Target, UPF0248 protein GACE_0115 from Geoglobus acetivorans: MKKSEIKVILDKFRWHPEYDLRNVLIKYIDRPKGYSVISGEQIREIGHAFIYTESSTIPHHRVIEISYCGKTVWKKLINSGELADRDDGEKQA

Starting binder, a nanobody (VHH): QVQLQESGGGLVQPGGSLRLSCAASGSVSSDNVRGWYRQAPGKQREPVAISFSNGGLEYAEPVKGRFTISRDNAQNKVYLQMNSLKPEDTAVYYCWLLDVPDFTWSWGQGTQVTVSS

In silico complex, binder last:
Amino acid sequence: MKKSEIKVILDKFRWHPEYDLRNVLIKYIDRPKGYSVISGEQIREIGHAFIYTESSTIPHHRVIEISYCGKTVWKKLINSGELADRDDGEKQA
Amino acid sequence: QVQLQESGGGLVQPGGSLRLSCAASGSVSSDNVRGWYRQAPGKQREPVAISFSNGGLEYAEPVKGRFTISRDNAQNKVYLQMNSLKPEDTAVYYCWLLDVPDFTWSWGQGTQVTVSS
């Protein structure tokens, strides 16, 4: 099964001994509120297509940016006419 | 561009208290995350406390119950009240600000906290 970039990056920070998932912040689209930020400390499980926290389930395609220790390590490509979400019918939710 | 300046560090005996301040200047959006990291010599920097824009708070396990992060919105300041200090709290403490719309980080210069007899 093909892994999302989000899962690959977050699994690296969780399992690699030089990294600590607790240093991660994740910005994601949280409709209708716009954006929200969680820390890696809030993550219970990193699934194929979702990040599971104690109180929510975040689809990988809603993730906009990931930082580690205050430095961006992943950013969704955003065009001015196409916001950082999936907007073709094939990539729903 | 946001600039951050820490103050309040120093030398304190075990069991003592310090209050760190972090003043922000420049253009700060209302949607921001504030927090503190610390770094002891020879160690990786680690999170201490986070104040999320929605009012949520998060503390690293070693400091829960002893440290409190708070904000003064009128003065664009964030504070870290550190009580029951231990030698292992000795580190340089850095405040930071994440501007959520731009996902832009700003860091302070750091302030030394030393807990020693």

The site centres on the target's strands, around L25, K27, V37, S39 and S67. The binder's CDR3 covers them with W96, V100, F103 and W105, and its backbone hydrogen-bonds to target K27. CDR2 reaches toward target E41, while the framework rests against target loops at R22 and C69. Numbering runs sequentially along each chain, not by an antibody scheme. All structures and binding effects here are computed predictions, not measurements. Each trial edits the best design so far, called the reference.

Trial 1 makes V28I in CDR1 and T104K in CDR3, and predicted affinity increases. One edit enlarges a hydrophobic side chain and the other adds positive charge, but neither position holds a steady target contact before or after, so contacts do not explain the gain. Both edits enter the reference.

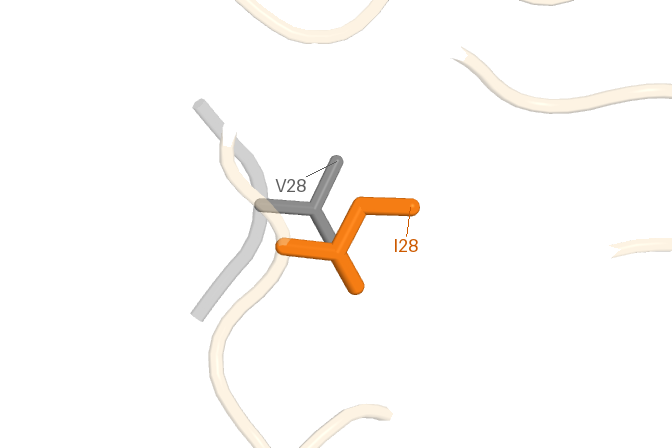
V28I, with no target residue near enough to draw; close-ups show old side chains in gray, new ones in orange and target residues in blue. These views use one predicted model apiece and draw its polar contacts as dashes; the text goes by what most predictions agree on, which may be fewer bonds.

Trial 2, with D31Y, E58D and D102Y, scores far below the reference and yields no reliable pose. Binder E58 in CDR2 hydrogen-bonds to target S39, which the shorter aspartate may fail to reach. The two tyrosines also put bulk where aspartates only graze the target. The edits are dropped.

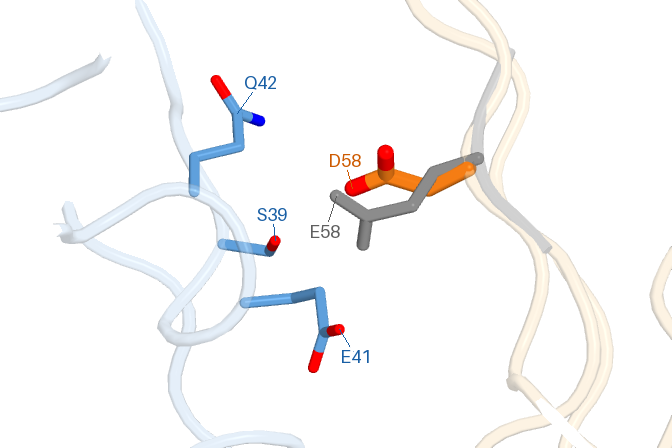
E58D overlaid on the reference pose, beside target S39, E41 and Q42.

Trial 3 combines S29F, D31N and F103W and is predicted to boost binding greatly. In a shifted pose, binder W103 keeps the phenylalanine's contacts with target K27, E65 and S67, adds L25, I26 and V37, and hydrogen-bonds to S67. Tryptophan's broad ring and polar NH plausibly suit this mixed surface.

CDR1 also engages the target's C-terminal tail. Where serine had no lasting contact, binder F29 lies against target G89 and K91. Binder N31 meets target D88 and turns a faint touch on target Y35 into a hydrogen bond to its backbone. The backbones of binder I28 and S30 pair with those of target Q92 and E90. No edit can be credited alone, and all three carry forward.

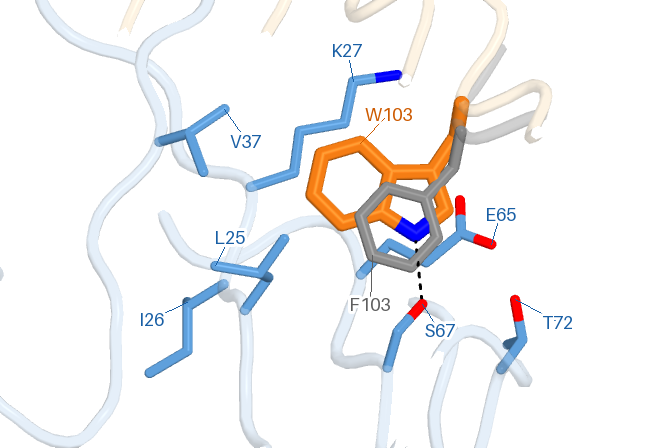
F103W, with the old binder overlaid on the new pose, among target L25, I26, K27, V37, E65 and S67.

With F29P and P101L in trial 4, predicted affinity decreases sharply. Binder P29 loses the ring's tail contacts, and both neighbouring backbone pairings vanish, perhaps because proline constrains CDR1. In CDR3, L101 keeps the backbone bond to target K27 but trades target D88 for Y35. The reference stands.

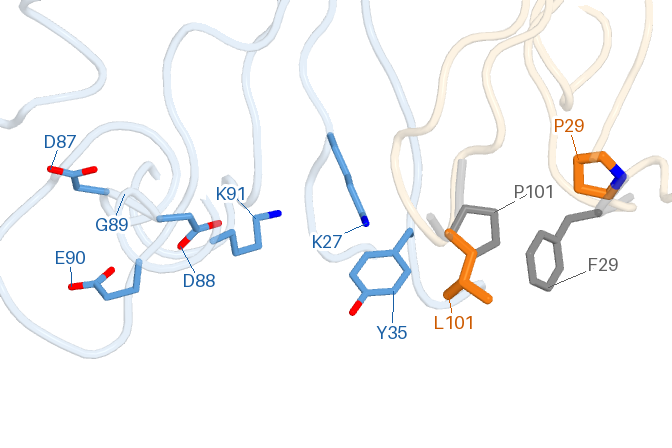
P101L and F29P with target K27, Y35 and D87 through K91.

Trial 5 tests F29A, S30H and V100P, and is far inferior by the score. The binder cannot be placed with confidence. Alanine removes the ring that meets the tail, and histidine enlarges a residue paired with target E90. Proline may distort CDR3 where V100 bonds to target K27 and covers target V37. None is kept.

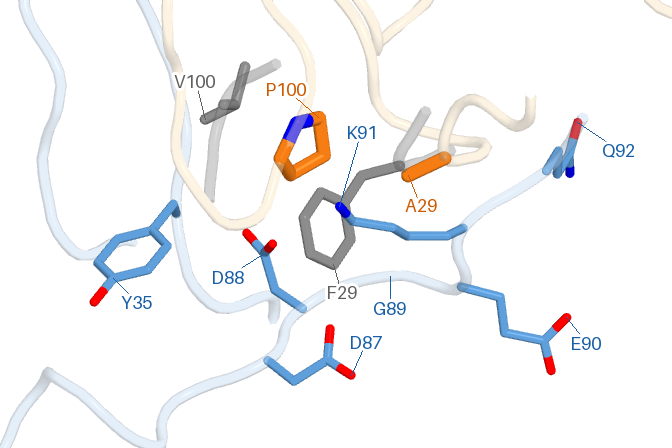
F29A and V100P overlaid on the reference pose, near target Y35 and D87 through Q92.

In trial 6, I28L, V33F and P101S are predicted to diminish binding greatly, again without a dependable pose. Binder V33 in CDR1 already sits against target V37, so phenylalanine may crowd it. The other edits alter residues whose backbones bond to target Q92 and K27, and could also contribute. The reference is unchanged.

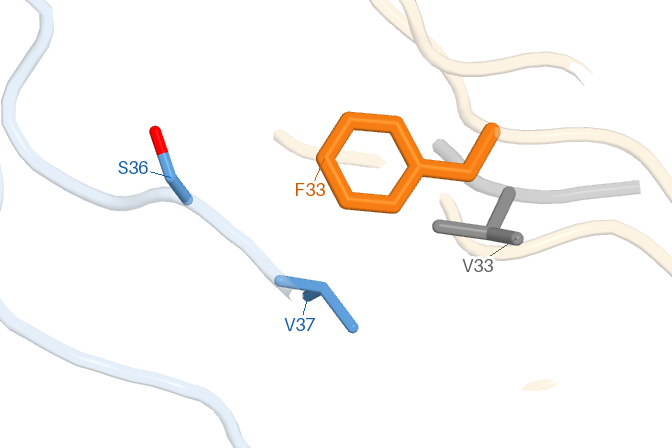
V33F beside target S36 and V37.

Trial 7 introduces I28N, D102Q and W105T and scores far below the reference. No trustworthy pose emerges. Binder W105 spans target L25, S67 and G70, a surface that threonine is probably too small to cover. Binder D102 only brushes target K91, while binder I28 pairs with the tail, so the cause is not isolated. The edits are discarded.

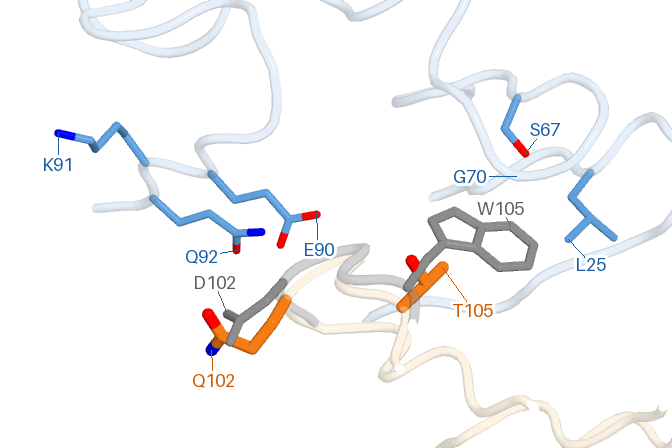
W105T and D102Q with target L25, S67, G70 and E90 through Q92.

Trial 8 pairs I28S with D102H, and predicted affinity decreases steeply. Binder position 102 merely swaps a glancing contact with target K91 for one with K27. CDR1, however, loses its backbone bonds to target Q92 and E90, and its F29 leaves target K91. Isoleucine may help shape this loop for the tail. Neither edit stays.

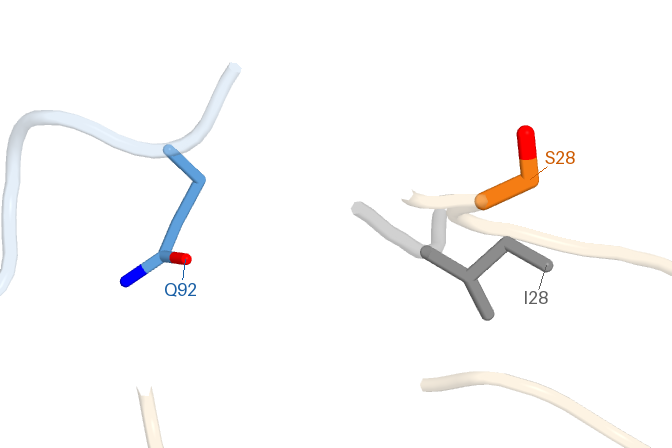
I28S beside target Q92.

Trial 9, carrying F52Y, E58V and P101F, scores above the reference. In CDR2, Y52 retains contact with target V37 and gains hydrogen bonds to target Q42 and the S39 backbone, consistent with its added hydroxyl. Binder V58 gives up a hydrogen bond to target S39, but removes a negative charge beside target E41 and rests against both E41 and Q42.

Binder F101 keeps the backbone bond to target K27 and exchanges target D88 for Y35, D85 and R86, so its ring links strand and tail. Salt bridges also form from binder D99 and D102 to target R86, and from binder E46 to target R22. The three edits join the reference together.

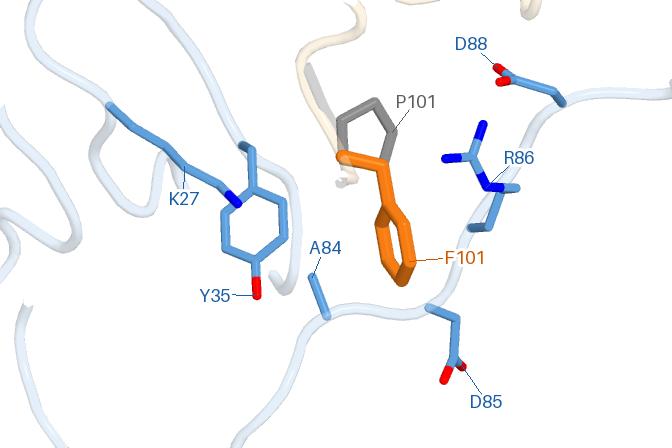
P101F among target K27, Y35, A84, D85, R86 and D88.

Trial 10 makes I28E and V58I, which are predicted to diminish binding strongly. Binder I58 meets target E41 and Q42 just as valine does, and position 28 loses only a faint touch on target E90. Contacts explain little here, though glutamate may be repelled by the acidic tail. The reference holds.

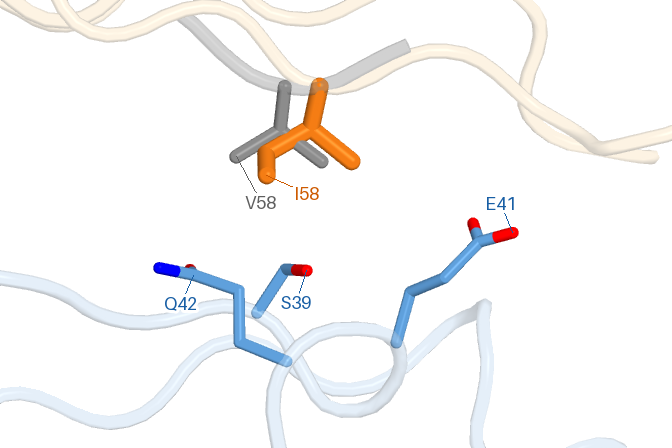
V58I beside target S39, E41 and Q42.

V58T, F101L and D102W make trial 11 far inferior by the score. The more polar binder T58 loses target Q42, and binder L101 keeps target K27 and Y35 but misses D85 and R86. Binder W102 finds no steady partner, and both salt bridges to target R86 disappear. A looser hold on the tail is a plausible cause, and the edits are dropped.

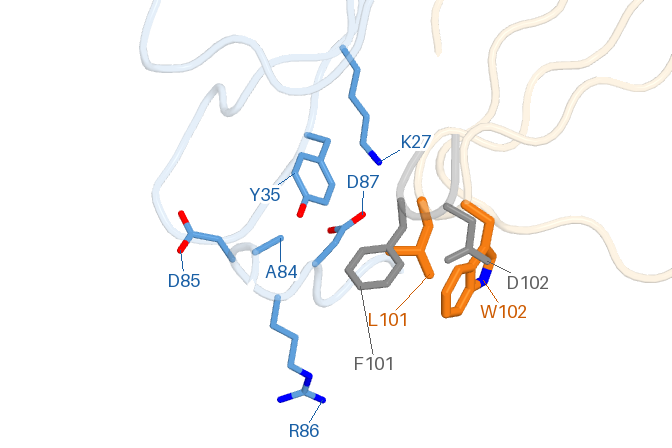
F101L and D102W with target K27, Y35 and A84 through D87.

Trial 12 tries D99L and F101W, leaving predicted affinity about level. Binder L99 forfeits the salt bridge to target R86, and binder F29 also leaves that arginine. Meanwhile the larger binder W101 adds target A84 and D88, and binder N31 gains a backbone bond to D88. Gains may offset losses. The trial 9 design remains the reference.

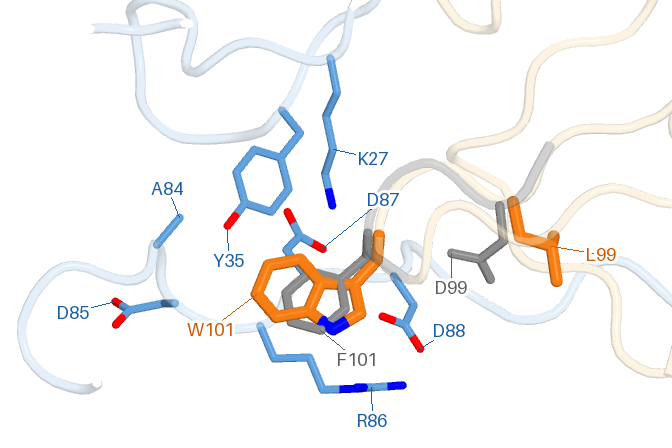
F101W and D99L with target K27, Y35 and A84 through D88.

For F29V and V100L in trial 13, predicted affinity decreases greatly, and the pose is unresolved. Valine probably cannot match the reach of binder F29 across target R86, D88 and E90. Leucine, longer and differently branched, may fit poorly where binder V100 meets target Y35 and V37. Both are set aside.

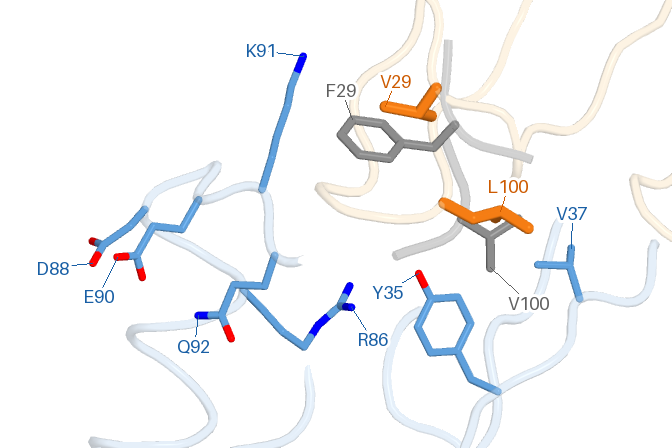
V100L and F29V with target Y35, V37, R86, D88 and E90.

Trial 14 brings Y52T, Y59E and D99N and scores far below the reference. The short binder T52 only skims target V37 and Q42, without tyrosine's hydrogen bonds, and neutral binder N99 loses the bridge to target R86. Binder E59 adds an acid near target E41, which binder E61 now also approaches, suggesting repulsion. Nothing carries forward.

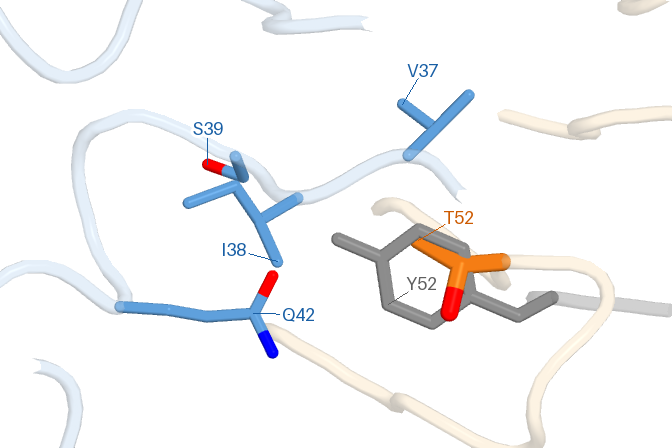
Y52T beside target V37, I38, S39 and Q42.

Trial 15, with F29P, Y52E and Y59D, is predicted to diminish binding sharply. Binder P29 retains just a trace of tail contact, at target R86. Binder E52 loses the ring's packing and hydrogen bonds, and binder D59 grazes target E41 with a like charge. Losing the rings at 29 and 52 probably matters, though neither is tested alone. The reference stays.

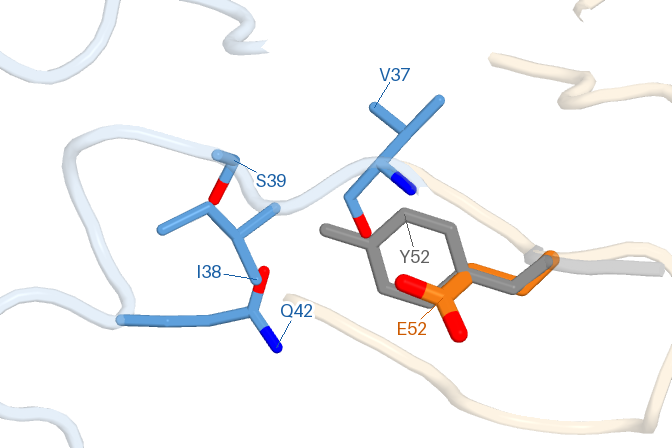
Y52E beside target V37, I38, S39 and Q42.

Trial 16 applies S27N, V100T and W105Q and is far inferior by the score, with no credible pose. Binder S27 has no stable contact to lose. The other edits put polar groups where binder V100 covers target Y35 and V37 and binder W105 covers target L25, likely weakening hydrophobic packing. They are not kept.

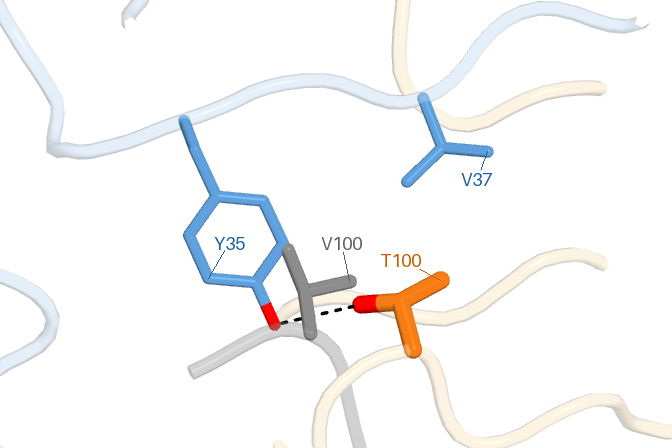
V100T beside target Y35 and V37.

The best design overall comes from trial 9. It carries V28I, S29F, D31N, F52Y, E58V, P101F, F103W and T104K, scores far above the start, and has a confidently predicted interface.

Final binder: QVQLQESGGGLVQPGGSLRLSCAASGSIFSNNVRGWYRQAPGKQREPVAISYSNGGLVYAEPVKGRFTISRDNAQNKVYLQMNSLKPEDTAVYYCWLLDVFDWKWSWGQGTQVTVSS

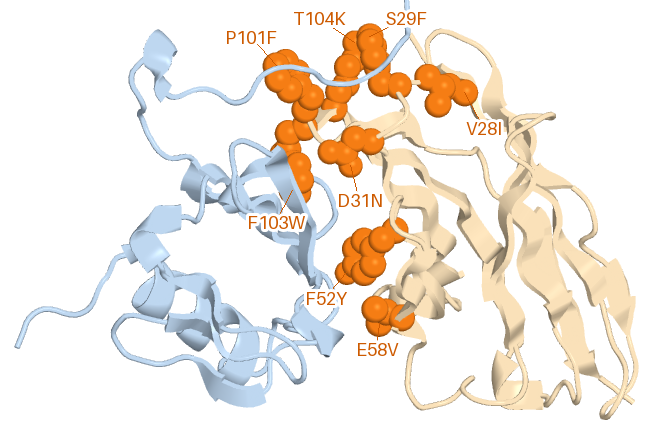
The final complex, with the target pale blue, the binder pale orange and side chains that differ from the start as orange spheres.

Against this target, the predictions favor a binder that covers the strands with hydrophobic side chains and also holds the tail. On the strands, that means tryptophans at binder 96, 103 and 105, compact valines at 33 and 100, and backbone bonds from 100 and 101 to target K27. For the tail, they favor binder F29 next to I28 and N31, with phenylalanine or tryptophan at 101. Binder D99 and D102 pair with target R86, although D99 appears dispensable alongside W101. In CDR2, they favor Y52 for packing and hydrogen bonding, and a small, neutral V58.

The predictions disfavor shrinking the rings at binder 29, 52, 101 or 105, replacing V100, putting proline at 29 or polar residues at 28, and adding acids near target E41. Because every trial combines edits, each single-position preference remains an inference.